Scientist: A lone leucine sits among charged side chains on one helix of our target, a Nudix hydrolase domain-containing protein.

The target sequence: MSKVVRVGVGVIIKRGNQILLGERIGAHGANTWATPGGHLEFGESIESCAAREVLEETGLTVEDVKQVGFTNDLFEREDKHYITIFVEARCDEGDAQILEPHKCKQWQWFTWDNLPQPLFIPMVNLIEANPTHFNAEI

The starting minibinder: SIDEELAEHLLRKLEAALAEAEATDDEEVKARARRIARQIGRFVARALGRPLSPEARRRLEHLRERVGRVFAATGDTF

A model of the two together, with the target as the first chain:
């Protein structure tokens, strides 16, 4: 029996001192708050994946995509294993739409000192591994 | 630009799905290729509704035309 390690991209969309998070449904990490994101596809750059997933999920256009780190996450209950590459990106205008309602219940903007609970575990792991960069309380 | 890279990625994804579908009689594989083409078509329509450079727009319009040919075609090659 062969299992695969998947690669995902999570997009920390910044607007001023706020970031965009959505309430996950229907997959691993359901009922947690996460960045927009999805699977990295064969032949796709990380930055292209980030822009694609954000547009598909929210309708927003991001700029200044910059890789900030990655996490190695095992979801034992769901029998899934992800390397999640996180990028930061900027989006100064526009409202996030819920374009994939089977995967996301809502989008909201949060400040780093008031993040919602619970966070999607890969995001928790990213913040804990980089405490000076994010300056977040989780 | 990111929009140009995105258009190129989606074109490659579409062509790979179509090639896989042409190589088999398996109707599930053909149905999957049609779903992929439909998803790309919806994405491209949304992307074209935004401000784009002339080159990014041209590439996305080409991709839209390619998707359109998928659904205009008949029969046994798709």

How do they meet?

Colleague: Every structure and binding effect here is inferred by computation, not observed. The binder's first helix faces the target's Glu41 to Ser45 loop and Arg52, and its second covers that leucine, Leu55.

Scientist: What does the first round give, with valine in place of the binder's Ile2?

Colleague: It scores below the starting design. Ile2 only grazes the target's Glu47, Ser48, Ala51 and Val65, which hardly explains why the variant has no reliable pose.

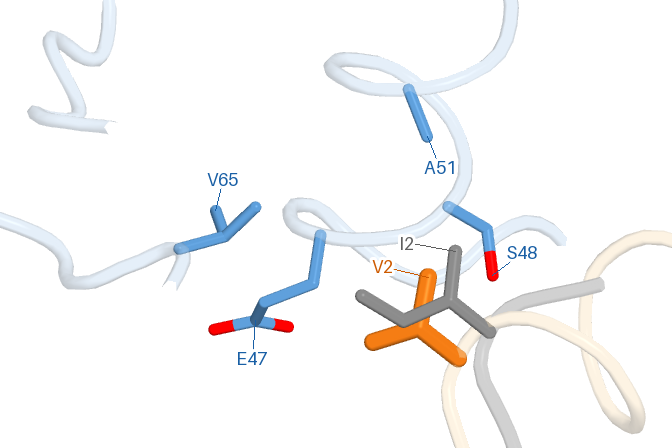
Valine in place of Ile2 near target Glu47 and Ser48, with the old side chain gray, the new orange and the target blue. In every panel, a dashed line is a polar contact in that particular model; some don't hold up in repeat predictions, and the text doesn't count them.

Scientist: And leucine in place of His9?

Colleague: Predicted binding is far weaker, with no dependable pose. His9 hydrogen-bonds to the target's Glu41 and lies against Glu44. Leucine cannot make that bond and probably suits this acidic patch poorly.

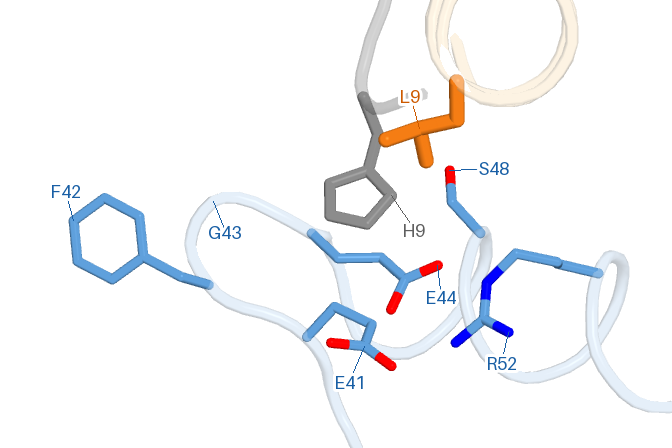
Leucine in place of His9, with target Glu41 and Glu44.

Scientist: Arginine in place of His9, then?

Colleague: It underperforms in silico, and its placement is uncertain. A positive charge should suit those glutamates, so perhaps the longer side chain fits badly in this arrangement.

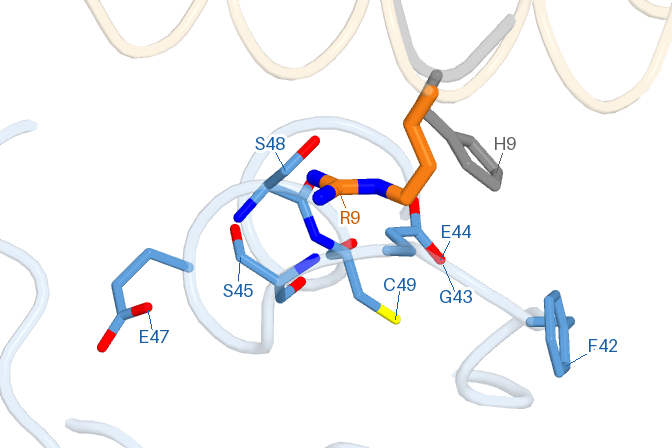
Arginine in place of His9, overlaid on the earlier pose near target Gly43 and Glu44.

Scientist: What about valine in place of His9, glutamine in place of Ala47 and leucine in place of Arg50?

Colleague: That is a much poorer predicted binder, without a settled pose. It gives up the side chains that hydrogen-bond to the target's Glu41 and Thr61, but the three effects can't be separated.

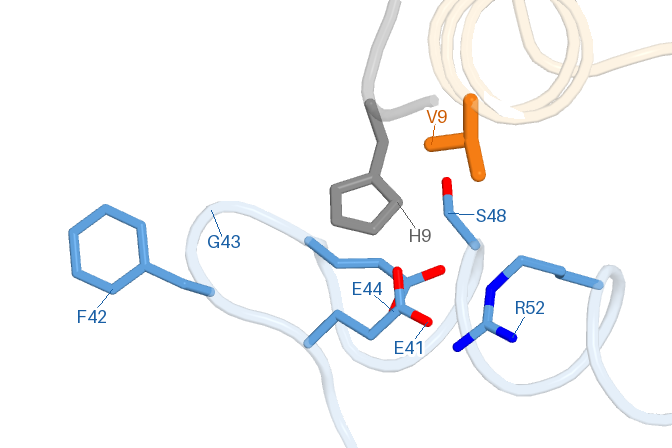
Valine in place of His9, with target Glu41 and Glu44.

Scientist: Valine in place of Ala47, by itself?

Colleague: The swap is predicted to destabilize the complex. Ala47 just brushes the target's Leu55. Extra bulk may not fit, though no trustworthy pose shows this.

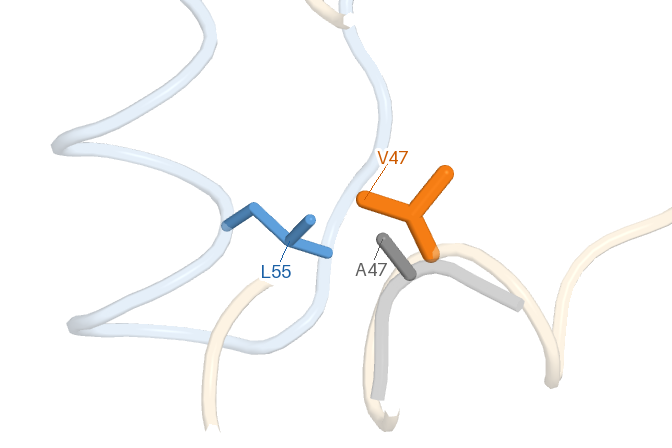
Valine in place of Ala47, overlaid on the earlier pose beside target Leu55.

Scientist: How does tyrosine in place of Glu5 fare?

Colleague: It scores below the incumbent and has no clear pose. Glu5 hydrogen-bonds to the target's Ser45, a link a bulky ring may not reproduce.

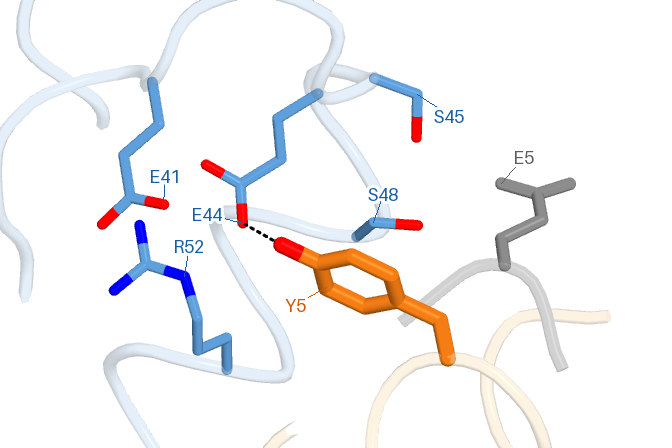
Tyrosine in place of Glu5, with target Ser45 and Ser48.

Scientist: Take valine in place of Leu6, leucine in place of Arg12 and glutamate in place of Arg50.

Colleague: Predicted binding is much weaker, and the pose is unresolved. Leu6 rests on the target's Arg52, Arg12 bonds to the Gly43 backbone, and Arg50 touches Leu55 and Thr61. Any of those could matter.

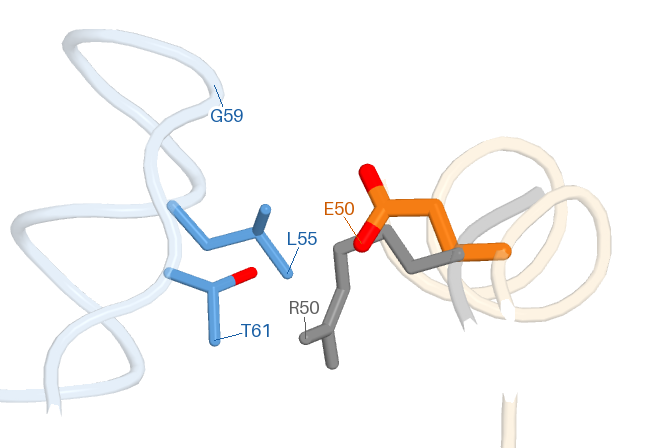
Glutamate in place of Arg50, overlaid on the earlier pose near target Leu55 and Thr61.

Scientist: And tyrosine in place of both Glu5 and Leu6, with histidine in place of Arg46?

Colleague: It underperforms badly in silico, with no firm placement. Two rings might crowd the target's Ser45 and Arg52, while histidine may lack Arg46's reach to Leu55 and Leu99.

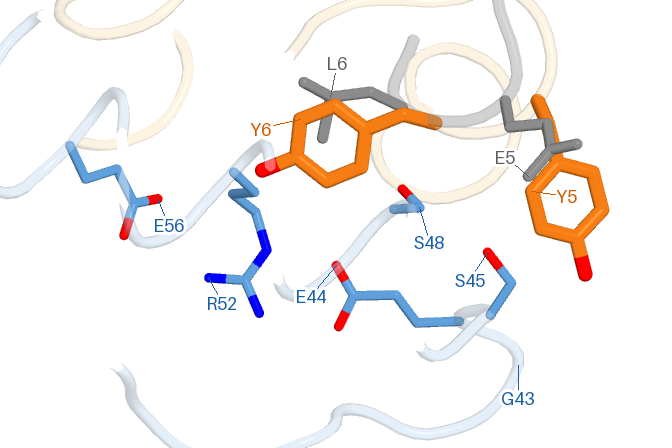
Tyrosine in place of Glu5 and Leu6, overlaid on the earlier pose near target Ser45 and Arg52.

Scientist: What of valine in place of Ile2, tyrosine in place of Ile36 and isoleucine in place of Arg46?

Colleague: This scores far above the starting design and becomes the incumbent. Ile36 has no steady contact, whereas Tyr36 lies against the target's Glu56 and hydrogen-bonds to it. Val2 meets Glu47, and position 46 moves from Leu55 and Leu99 to Thr61.

The whole binder shifts. Its Leu10 reaches Leu55 and its Lys13 approaches Arg52 despite their like charges, while Phe43 leaves Arg52 and Glu56, and Arg50 leaves Leu55. No single swap can take the credit, and Val2 alone underperforms.

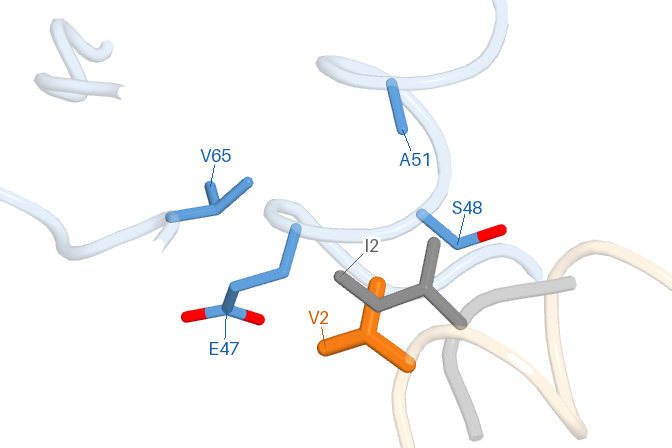
Valine in place of Ile2, with target Glu47 and Ala51.

Scientist: On that design, asparagine in place of Arg50?

Colleague: It is predicted to destabilize the complex greatly, leaving no credible pose. Arg50 now forms a salt bridge with the target's Glu63, which short, neutral asparagine cannot do.

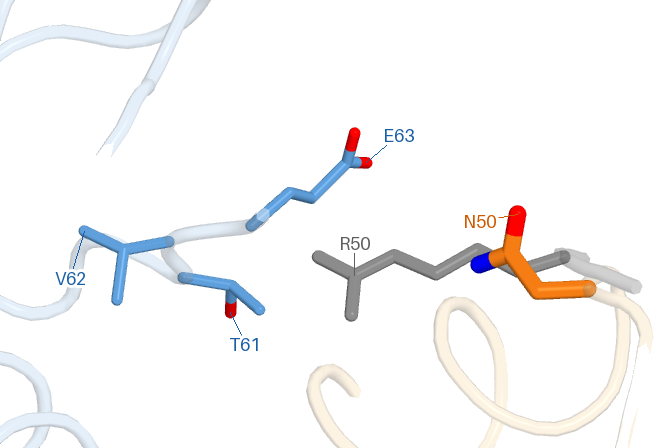
Asparagine in place of Arg50, with target Thr61, Val62 and Glu63.

Scientist: Histidine in place of Gln39?

Colleague: That makes a poorer predicted binder. Both side chains touch the target's Leu99, and the binder's His9 gains contact with Arg52, so the contacts don't explain the drop.

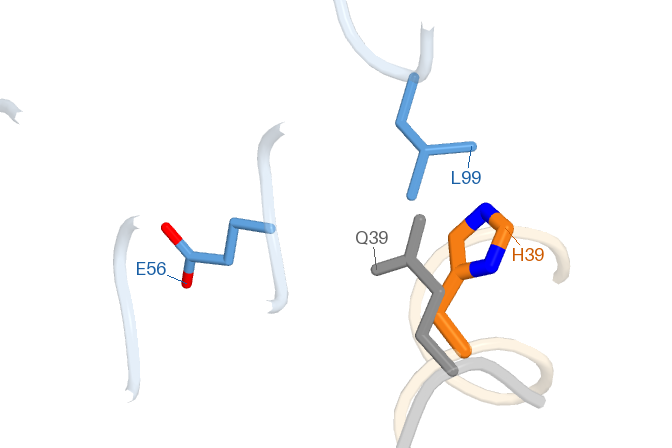
Histidine in place of Gln39, with target Glu56 and Leu99.

Scientist: Consider alanine in place of Glu5, phenylalanine in place of Leu10 and asparagine in place of Phe43.

Colleague: The trio scores far below the incumbent, with its docking in doubt. It removes the group bonding to the target's Ser45 and alters two hydrophobic residues on Leu55. Their shares are unknown.

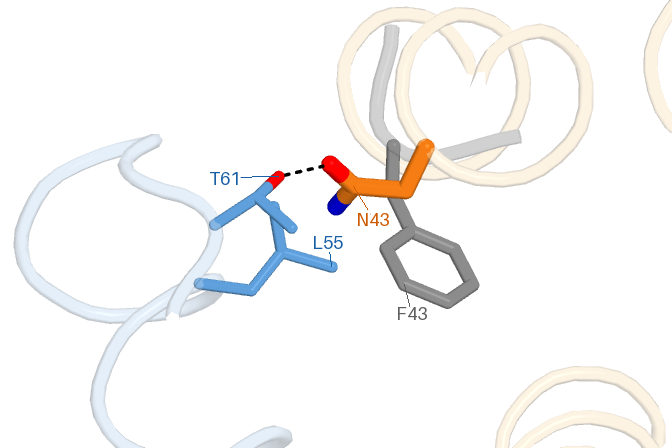
Asparagine in place of Phe43, with target Leu55 and Thr61.

Scientist: What about arginine in place of Glu5, leucine in place of Phe43 and valine in place of Ile46?

Colleague: Predicted binding is far weaker, and no convincing pose emerges. The charge by the target's Ser45 is reversed, and smaller side chains may cover Leu55 and Thr61 less well.

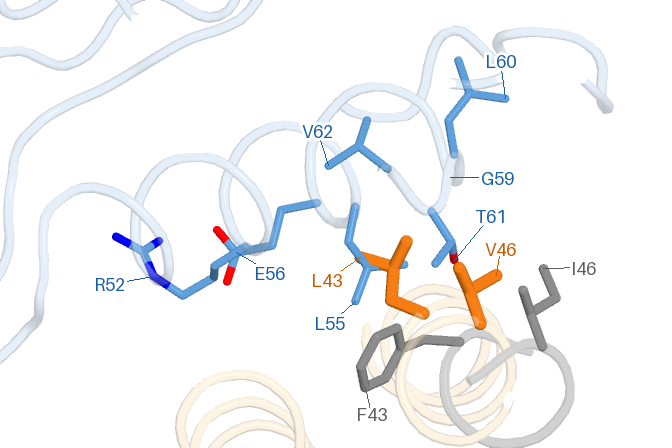
Leucine in place of Phe43 and valine in place of Ile46, overlaid on the earlier pose near target Leu55 and Thr61.

Scientist: And arginine in place of His9, on the current incumbent?

Colleague: Here it outperforms in silico and is carried forward. Where histidine hydrogen-bonds to the target's Glu41, arginine forms salt bridges with both Glu41 and Glu44, bonds to the Gly43 backbone and lies along Arg52. The binder's Glu5 gains contacts with Ser45 and Ser48, although Lys13 loses a salt bridge to Glu56. The same swap underperforms in round three, so the shifted pose probably lets arginine fit.

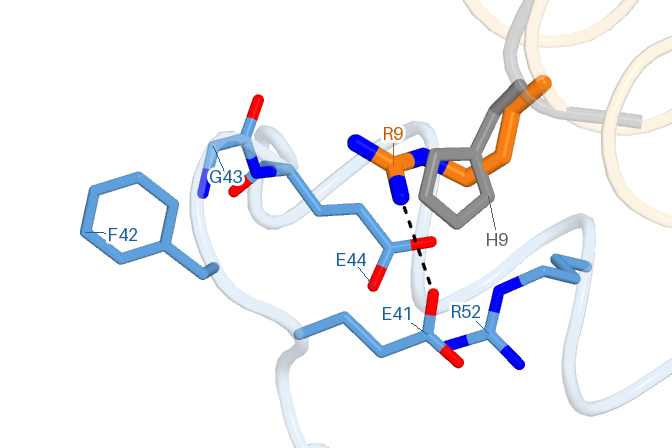
Arginine in place of His9, with target Glu41, Gly43, Glu44 and Arg52.

Scientist: Leucine in place of Gln39?

Colleague: It is a far better predicted binder and takes over as incumbent. Leucine keeps glutamine's contacts with the target's Leu55 and Leu99 but drops a hydrogen bond to Gln97. Burying a nonpolar side chain against two leucines is presumably worth more, which also fits polar histidine's poor showing.

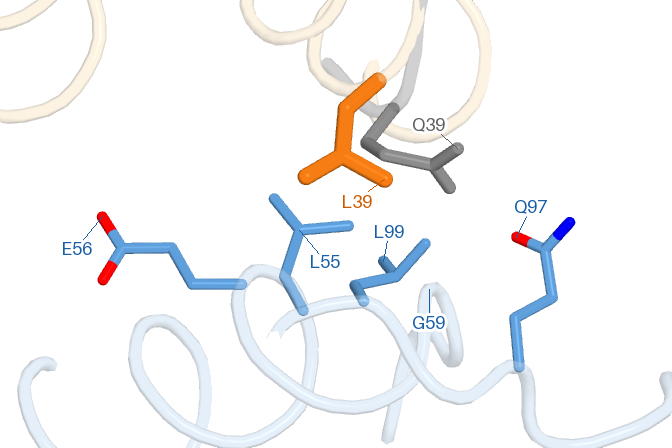
Leucine in place of Gln39, with target Leu55, Gln97 and Leu99.

Scientist: And serine in place of Phe43?

Colleague: It scores far below the incumbent. The ring covers the target's Leu55 and Thr61, while serine scarcely reaches Leu55, probably leaving a gap.

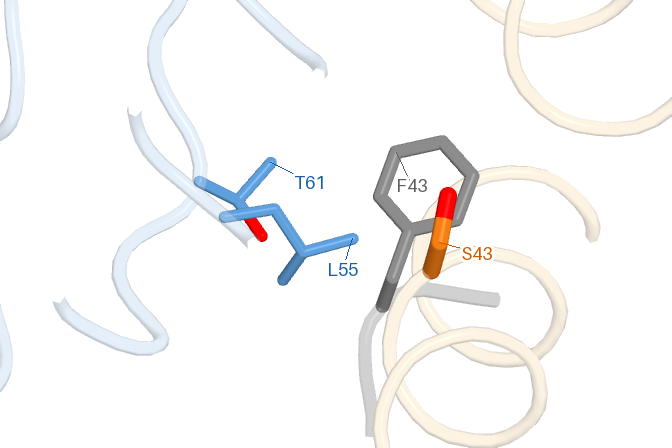
Serine in place of Phe43, with target Leu55 and Thr61.

Scientist: Which design comes out best overall?

Colleague: The one from round fifteen, carrying Val2, Arg9, Tyr36, Leu39 and Ile46. It scores far above the start, and its interface is predicted with confidence.

Its sequence: SVDEELAERLLRKLEAALAEAEATDDEEVKARARRYARLIGRFVAIALGRPLSPEARRRLEHLRERVGRVFAATGDTF

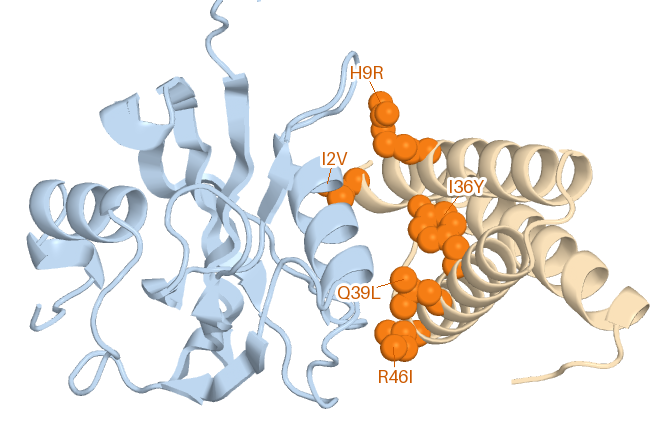
The final complex, with the target pale blue, the binder pale orange and the changed side chains as orange spheres.

Scientist: So what does this target want?

Colleague: The predictions favor hydrophobic cover for the target's Leu55, Leu99 and Thr61, supplied by the binder's Leu10, Leu39, Phe43 and Ile46. Around that patch, they favor long positive side chains: Arg50 for the target's Glu63 and, when the pose allows, Arg9 for Glu41 and Glu44. The binder's Glu5 and Tyr36 add hydrogen bonds to Ser45 and Glu56, though Tyr36 is never tested alone.

They argue against a nonpolar residue at binder position 9, a polar one at 39, a small one at 43 and a short, neutral one at 50.